# Editing a nanobody against a Phenylobacterium response regulator

The starting design is a nanobody modelled against helices and adjoining loops of a two-component system response regulator from Phenylobacterium.

Target sequence: MVPLSRELVVLVIDDNVGMRSIMTAVLRALGFSEIRLADDAIEAQKIIPHVKPDLIITDLKMPILDGVTFVRNLRADESNPFSEVPIIVATGHTEEKHVKACIAAGVDQFLAKPITGRALAERITRALSPDRQFVRVGDYNGPHRPMGRNYPSADVE

Starting nanobody: QVQLVESGGGLVQAGGSLRLSCAASGFKNDDTLMAWYRQAPGKEREWVAAINSDGIFIRYADSVKGRFTISRDNAKNTVYLQMNSLKPEDTAVYYCNVLEFGDTSEVYEYWGQGTQVTVSA

Modelled complex:
Amino acid sequence: MVPLSRELVVLVIDDNVGMRSIMTAVLRALGFSEIRLADDAIEAQKIIPHVKPDLIITDLKMPILDGVTFVRNLRADESNPFSEVPIIVATGHTEEKHVKACIAAGVDQFLAKPITGRALAERITRALSPDRQFVRVGDYNGPHRPMGRNYPSADVE
Amino acid sequence: QVQLVESGGGLVQAGGSLRLSCAASGFKNDDTLMAWYRQAPGKEREWVAAINSDGIFIRYADSVKGRFTISRDNAKNTVYLQMNSLKPEDTAVYYCNVLEFGDTSEVYEYWGQGTQVTVSA
């Protein structure tokens, strides 16, 4: 199901020091050994070519450059070898408009805060699924979504 | 107050088996991520296996895949590590680790005291 986690690099982007610490502890307990941190999207953009992430977990609301814009910019840059990396947005901002914006930007999974062990494990499993397809259709750059499927309600699962 | 008690360690010949248990009590929430780590003398603690609260997320370190099986009994709040085909390289203190997920983005981390596993050639 999920490939060898110890070889995967996870980039966590969150401006809250406590949340970065919590996410690190959870990812380590799930078996991820290569965890890289950024405290905002600007720093993340700078280090992505160097850390070479296999998965990005990012906050939605961040100073200067928010998570939706960060994802959209990354997805749109076809010359970036990491433009198609699976992305999970973790946020306390779960209104329908924020969820729709994440989908349109090409986010793979949406994770509502407060995080749960079940939800995080499930979202990672889905984001890293071998069945994942990345598509570029019209203005959309992101994971292929079968007809009628939205994930934005993390509560729906 | 939360307590984690590991048991089941001991001395075993190479090729033998042991079953470790970690009995957990005092949790306020049932959403827990349970993991085993181990630490050999002079080495850093390394992750071995993990299992989430519903048992659907199960992962193993490459060094133990196919030999070790993690499982849990939620009625007893106990996690198990069945260790088969043991090798001298498996000699270590084995630690139970639990992450408890609260209702408000709080995650609490707990460690057991460890149980010694020694595998003789």
């Amino acid at each position: 199901m999920v490939p060898l986690s110890r070889e995967l690099v996870v980039l966590v982007i969150d401006d809250n020091v406590g949340m970065r610490s919590i996410m690190t502890a959870v990812l380590r307990a799930l078996g991820f050994s290569e965890i890289r941190l950024a405290d905002d999207a600007i720093e993340a953009q700078k280090i992505i070519p160097h850390v070479k992430p296999d998965l990005i977990i990012t906050d939605l609301k961040m100073p200067i450059l928010d998570g939706v814009t960060f994802v959209r910019n990354l997805r749109a840059d076809e010359s970036n070898p990491f433009s198609e990396v699976p992305i999970i947005v973790a946020t306390g901002h779960t209104e329908e408009k924020h969820v729709k914006a994440c989908i349109a930007a090409g986010v793979d999974q949406f994770l509502a805060k407060p995080i749960t062990g079940r939800a995080l494990a499930e979202r990672i499993t889905r984001a890293l699924s071998p069945d994942r397809q990345f598509v570029r259709v019209g203005d959309y750059n992101g994971p292929h979504r079968p007809m009628g499927r939205n994930y934005p309600s993390a509560d729906v699962e | 107050q939360v307590q984690l008690v590991e048991s089941g360690g001991g001395l075993v010949q190479a090729g033998g088996s042991l079953r470790l248990s970690c009995a957990a009590s005092g949790f306020k929430n049932d959403d827990t991520l349970m993991a085993w780590y181990r630490q050999a003398p002079g080495k850093e603690r390394e992750w071995v296996a993990a299992i989430n609260s519903d048992g659907i997320f199960i992962r193993y370190a490459d060094s133990v895949k196919g030999r070790f099986t993690i499982s849990r009994d939620n009625a007893k709040n106990t996690v198990y590590l069945q260790m088969n085909s043991l090798k001298p390289e498996d000699t270590a203190v084995y630690y139970c680790n639990v992450l408890e997920f609260g209702d408000t983005s709080e995650v609490y981390e707990y460690w057991g005291q460890g149980t010694q596993v020694t595998v003789s050639a």

Numbering runs sequentially along each chain, without an antibody scheme. The binder's Leu33, Trp47, Phe57, Leu99 and Phe101 cover a greasy helical patch around the target's Val26, Ala29, Leu30 and Ala121. The binder's Asp54 forms a salt bridge with the target's Arg118.

Every structure and binding effect here is computed, not measured. Each variant is built on and compared with the best design so far, called the reference.

## D31Q and N52Q

In CDR1, Asp31 hydrogen-bonds to the target's Gly117 backbone, while Asn52 in CDR2 grazes its Arg118 and Ala121. Would two glutamines impair recognition?

Prediction: Yes, recognition would be impaired. No reliable pose emerges. Losing aspartate's charge and short reach may disturb the hydrogen bond, though either edit could be responsible.

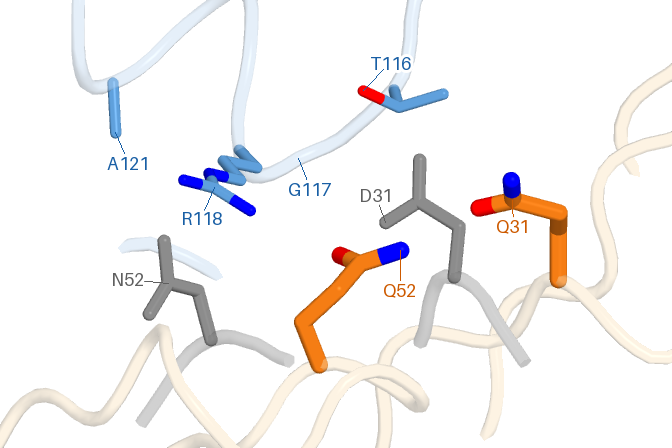
D31Q and N52Q near target Gly117, Arg118 and Ala121, with old side chains gray, new ones orange and target residues blue. The close-ups each come from a single predicted structure, whose polar contacts are dashed; the text follows the consensus of the predictions, so the two can differ.

## L33I, G102L and S105W

Leu33 in CDR1 rests on the target's Ala29 and Leu30. In CDR3, Gly102 has no lasting contact and Ser105 meets the target's Pro114. Do these edits give a firmer hold?

Prediction: No, a looser one, with uncertain placement. Two small loop residues become bulky, which may crowd CDR3.

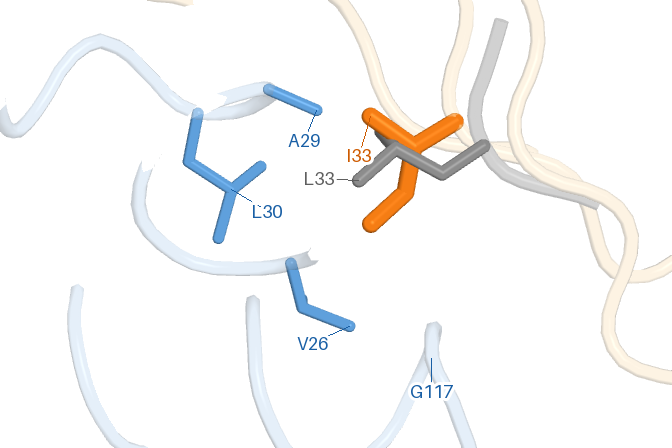
L33I beside target Val26, Ala29 and Leu30.

## N52S, F57K and S105V

Phe57 in CDR2 covers the target's Leu30 and Ala121, Asn52 skims its Arg118 and Ala121, and Ser105 touches its Pro114. Is this combination favourable for binding?

Prediction: No, unfavourable. The model cannot settle on a pose. Putting a charge in place of a ring on a hydrophobic patch is one plausible cause.

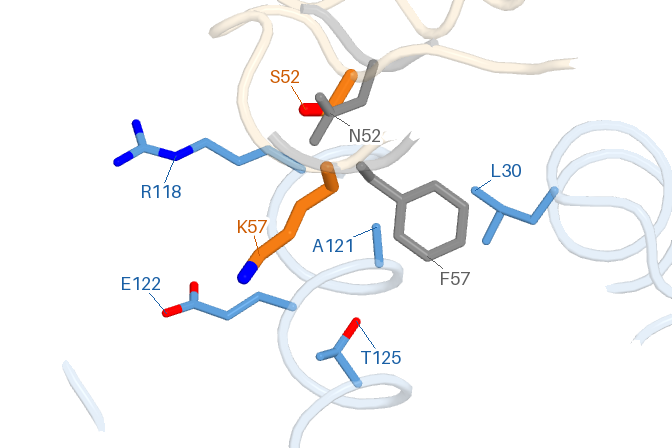
F57K and N52S near target Leu30, Arg118 and Ala121.

## D31E, A35I and T104S

Asp31 bonds to the target's Gly117 backbone. Ala35 in CDR1 and Thr104 in CDR3 only brush its Ala29 and Pro114, respectively. Do these edits improve recognition?

Prediction: No, recognition worsens, and the pose is unresolved. Glutamate keeps the charge but may overshoot the backbone, and isoleucine may not fit alanine's space.

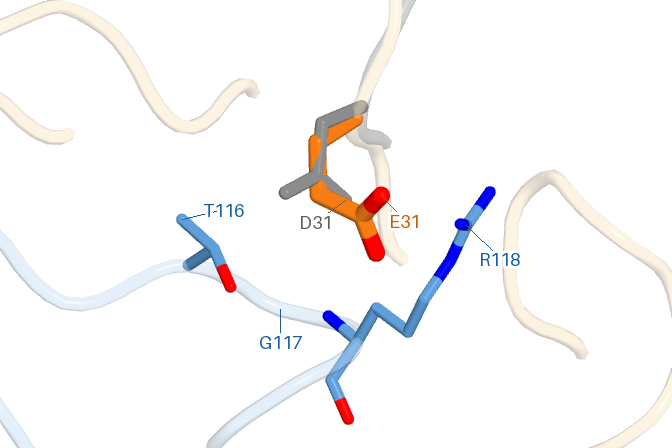
D31E, overlaid on the reference pose, near target Gly117 and Arg118.

## D31E, L99P and D103N

Besides Asp31 at the target's Gly117, this changes two CDR3 residues: Leu99, lying on its Val26 and Ala29, and Asp103, grazing its Pro114. Should this variant be a priority?

Prediction: No, binding is expected to fall. There is no dependable pose. Proline shortens a hydrophobic side chain and constrains the backbone, either of which could hurt.

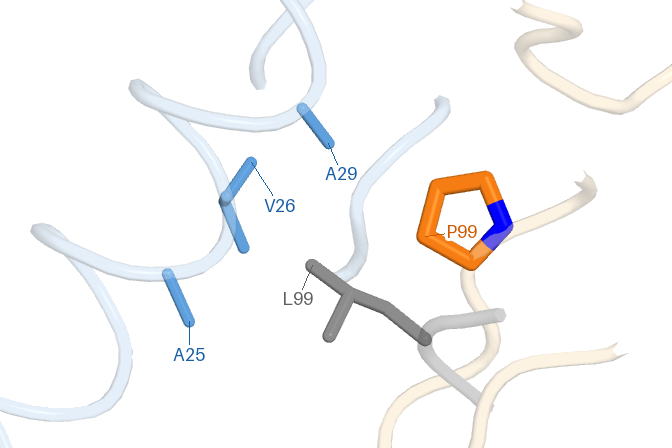
L99P facing target Ala25, Val26 and Ala29.

## D31E, A35K and L99I

Asp31 meets the target's Gly117, Ala35 skims its Ala29, and Leu99 covers its Val26 and Ala29. Does this variant bind better than the reference?

Prediction: No, it binds worse and has no clear placement. Lysine may be too large and charged for position 35, though D31E, shared with the previous two variants, is also suspect.

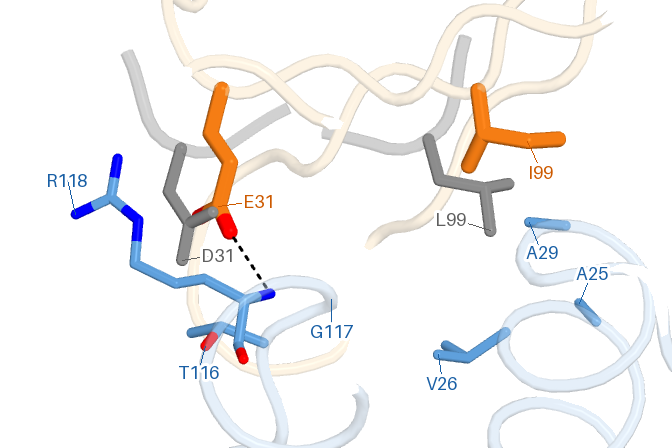
D31E and L99I with target Val26, Ala29 and Gly117.

## R59Y and F101N

Arg59 in CDR2 lightly touches the target's Leu30 and Thr125. Phe101 in CDR3 spans its Val26, Ile115, Thr116 and Gly117. Would these edits harm recognition?

Prediction: Yes, they would, and no trustworthy pose remains. A small polar asparagine probably cannot replace the ring's broad packing, though R59Y may contribute.

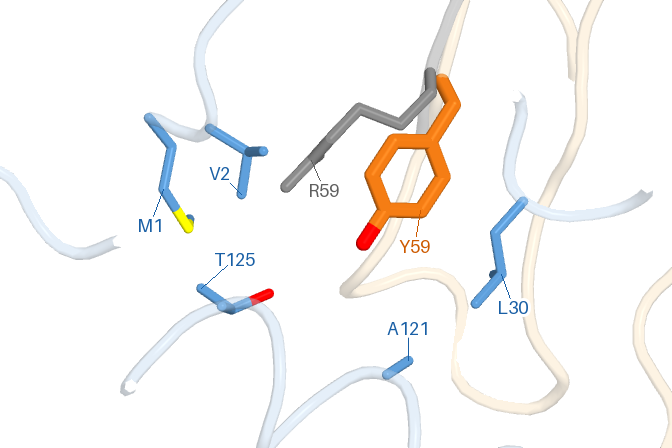
R59Y, overlaid on the reference pose, near target Leu30 and Thr125.

## L33E, G102P and S105Y

Leu33 sits against the target's Ala29 and Leu30, Ser105 lies on its Pro114, and Gly102 has no regular partner. Is the target held more firmly after these edits?

Prediction: No, less firmly, with the docking left uncertain. Burying glutamate against nonpolar residues is usually costly, and proline could distort CDR3.

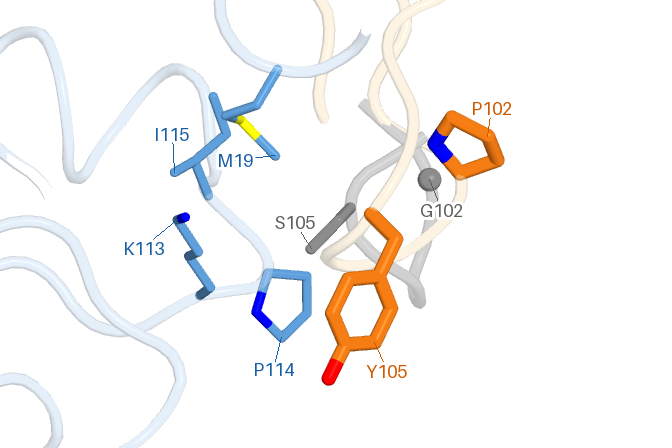
S105Y and G102P, overlaid on the reference pose, near target Pro114 and Ile115.

## T104S and S105R

Both edits face the target's Pro114, which Thr104 brushes and Ser105 packs against. Are they favourable for binding?

Prediction: No, unfavourable, and the pose is lost. T104S is chemically mild, so suspicion falls more on the long, charged arginine replacing a compact serine.

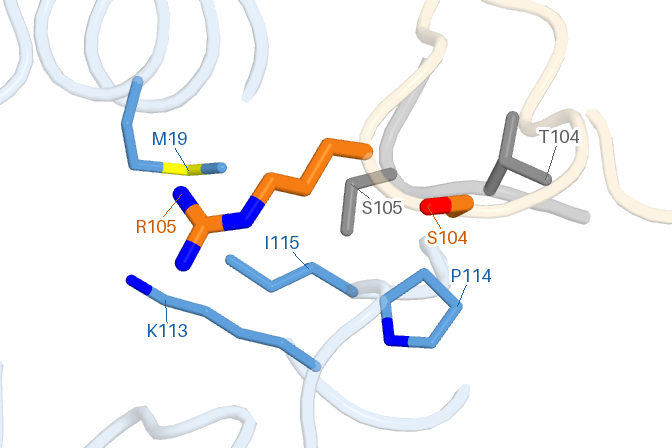
S105R and T104S near target Lys113 and Pro114.

## L33F and G102R

Leu33 contacts the target's Ala29 and Leu30, while Gly102 makes no consistent contact. Does enlarging both improve recognition?

Prediction: No, recognition declines, without a convincing pose. The ring may be too big for this spot, or CDR3 may need glycine's flexibility.

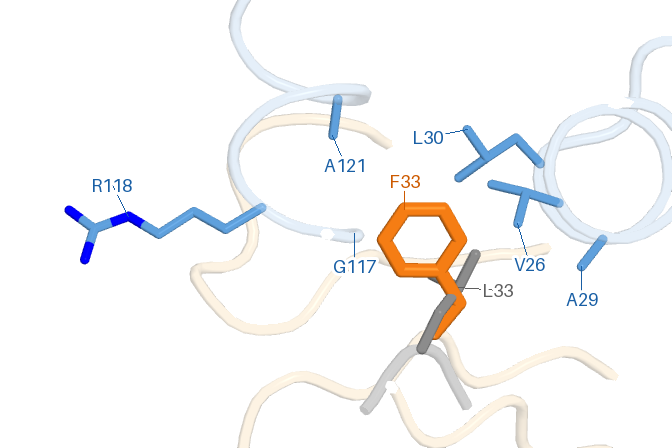
L33F among target Val26, Ala29 and Leu30.

## N52V and L99R

Asn52 sits at the fringe of the target's Arg118 and Ala121, and Leu99 presses on its Val26 and Ala29. Is this variant worth prioritizing?

Prediction: No, expected binding drops, and placement is unreliable. Arginine brings charge to a nonpolar helix face, a likely mismatch, although valine's part is unknown.

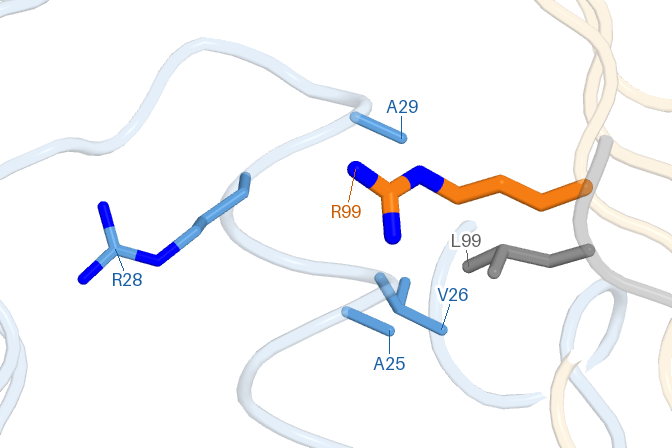
L99R near target Val26, Arg28 and Ala29.

## K28I and N52S

Lys28 in CDR1 has no stable target contact, and Asn52 only grazes the target's Arg118 and Ala121. Is this a better binder than the reference?

Prediction: No, a worse one, with no settled pose. Such sparse contacts do not explain the loss.

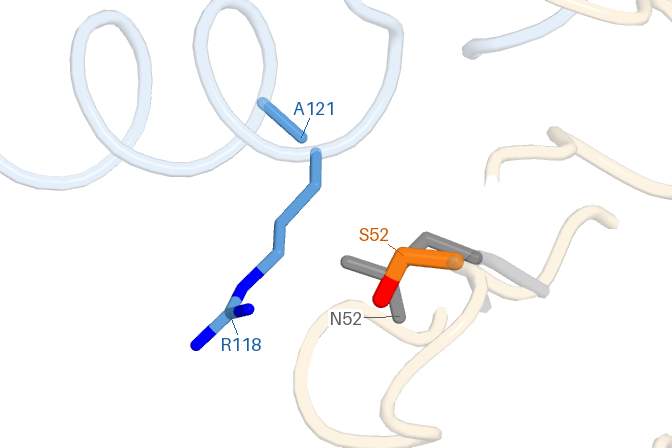
N52S beside target Arg118 and Ala121.

## I58K, R59K and T104E

Ile58 in CDR2 makes no lasting contact. Arg59 brushes the target's Leu30 and Thr125, and Thr104 its Pro114. Would these edits impair recognition?

Prediction: No, recognition would improve, and this becomes the reference. Lys59 hydrogen-bonds to the target's Leu30 backbone, while Lys58 stays uninvolved and Glu104 still skims Pro114. Lysine's amine suits an exposed carbonyl at a helix end, which may explain the gain, but the edits are not tested separately.

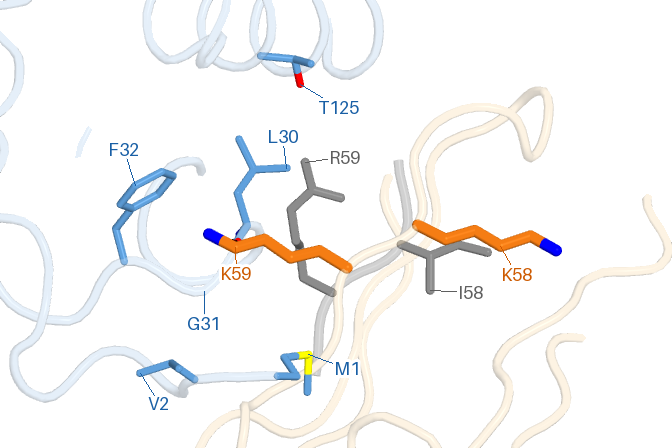
R59K and I58K near target Leu30, Gly31 and Phe32.

## L33I and N52S

In the new reference, Leu33 lies on the target's Ala29 and Leu30, and Asn52 just reaches its Arg118. Does this pair tighten the hold?

Prediction: Yes, by a large margin, and both edits are kept. Ile33 packs on the target's Leu30 alone, and Ser52 grazes its Ala121. Elsewhere, Asp31 gains packing on the target's Gly117 and a hydrogen bond to its Arg118 backbone, and Ala50 meets its Leu30.

The binder gives up Trp47's packing on Ala29, along with hydrogen bonds from Tyr37 and Lys59 to the target's Arg28 and Leu30 backbones. The more compact pair may let it settle differently. Both edits appeared in losing variants, so their partners or the background evidently matter.

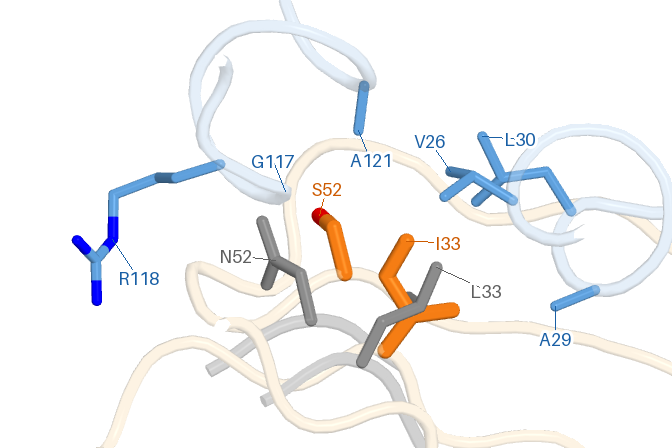
L33I and N52S near target Leu30, Arg118 and Ala121.

## I33L and F57V

Ile33 touches the target's Leu30, and Phe57 now covers its Leu30, Phe32 and Ala121. Is it favourable to restore leucine and shrink the ring to valine?

Prediction: No, strongly unfavourable. Leu33 regains the target's Ala29, but Val57 reaches only Ala121. The binder's Lys59 loses its hydrogen bond to the target's Gly31 backbone and its packing on Phe32. Gains elsewhere, including Tyr37's restored bond, do not compensate. Valine probably underfills the patch, though the reversal at 33 may also cost.

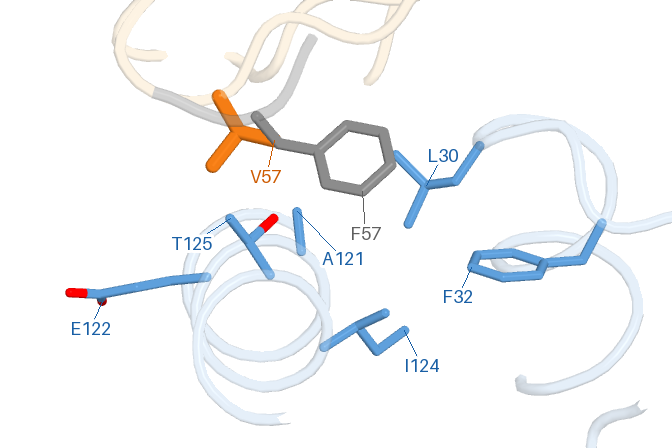
F57V facing target Leu30, Phe32 and Ala121.

## S53T and E106R

Ser53 in CDR2 hydrogen-bonds to the target's Arg118, while Glu106 in CDR3 has no steady partner. Do these edits improve recognition?

Prediction: Yes, recognition improves, and both carry forward. Thr53 trades the hydrogen bond for packing on Arg118, the binder's Ile56 reaches the target's Thr125, and Arg106 makes no lasting contact. Threonine's extra methyl may suit arginine's hydrocarbon stem, but an indirect effect of E106R remains possible.

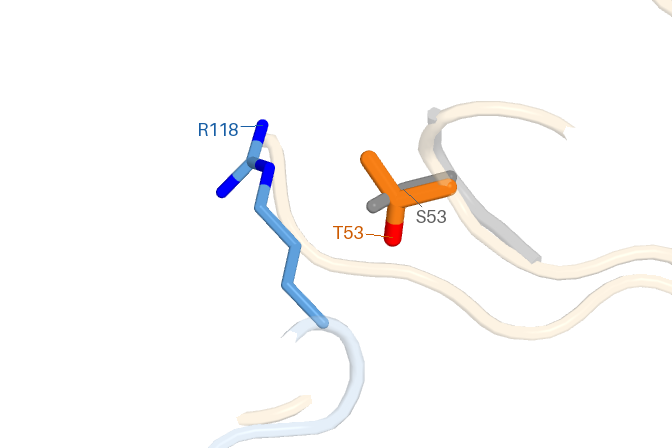
S53T against target Arg118.

## D31H and V107L

Asp31 packs against the target's Gly117 and Arg118 and bonds to both backbones. Val107 in CDR3 brushes its Ile22 and Val26. Should this variant go to the front of the queue?

Prediction: No, expected binding falls sharply, and no reliable pose survives. Aspartate suits the exposed backbone NH groups at a helix start, a fit histidine probably cannot reproduce. V107L may share the blame.

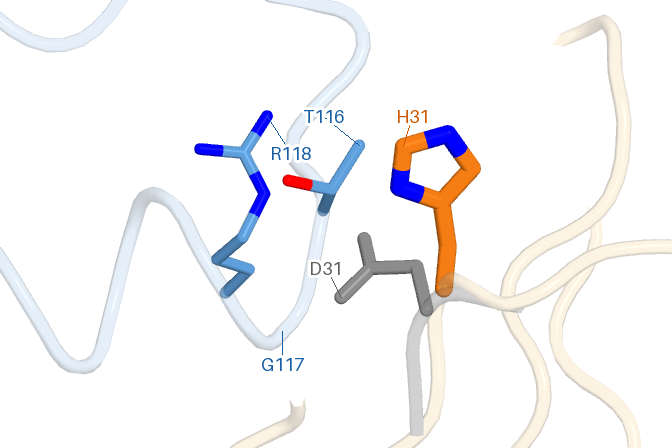
D31H near target Thr116, Gly117 and Arg118.

## I33K and T53E

Ile33 rests on the target's Leu30, and Thr53 on its Arg118. Does this variant outdo the reference?

Prediction: No, it binds far worse and cannot be placed with confidence. Glutamate might in principle pair with Arg118, but both edits swap compact packing residues for long charged ones, and lysine seems ill suited to Leu30.

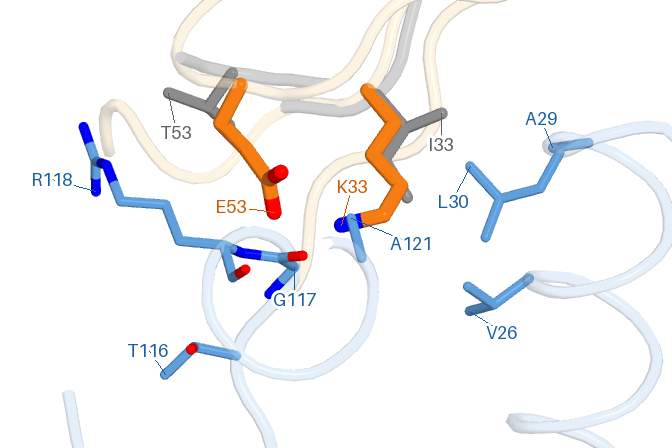
I33K and T53E, overlaid on the reference pose, near target Leu30 and Arg118.

## The final design

The best design carries L33I, N52S, S53T, I58K, R59K, T104E and E106R. It is predicted to bind far better than the start, with a confidently modelled interface.

Final nanobody: QVQLVESGGGLVQAGGSLRLSCAASGFKNDDTIMAWYRQAPGKEREWVAAISTDGIFKKYADSVKGRFTISRDNAKNTVYLQMNSLKPEDTAVYYCNVLEFGDESRVYEYWGQGTQVTVSA

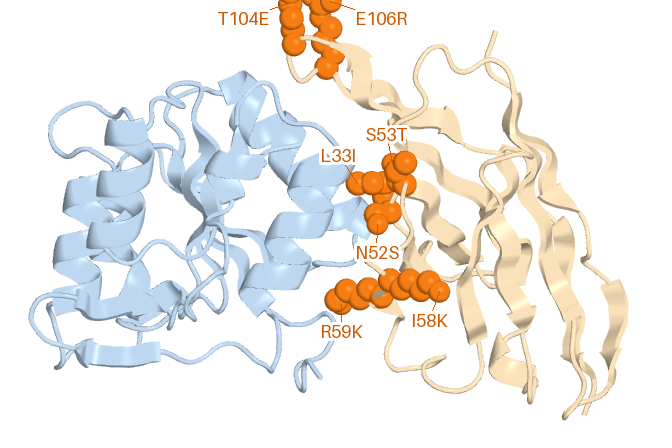
The final complex, target pale blue and binder pale orange, with side chains changed from the start as orange spheres.

## What this target wants

The predictions favor hydrophobic cover for the target's Val26, Ala29 and Leu30. The binder supplies it with compact Ile33 and Ala50, aliphatic Leu99, and aromatic Trp47, Phe57 and Phe101. Phe57 also extends over the target's Phe32, Ala121 and Ile124.

Around the target's Gly117 and Arg118, they favor short acidic side chains: Asp31 for backbone hydrogen bonds and Asp30 for a salt bridge with Arg118. Small Ser52 and Thr53 fit alongside. At the edges, the binder's Lys59 bonds to the target's Gly31 backbone, and its Ser105 packs on Pro114 while bonding to the Ile115 backbone.

The predictions argue against charge at binder positions 33, 57 and 99, losing the rings at 57 or 101, replacing Asp31 or Gly102, and enlarging Ala35 or Ser105. Every variant changes several residues, so these are patterns across combinations, and no single edit's effect is established.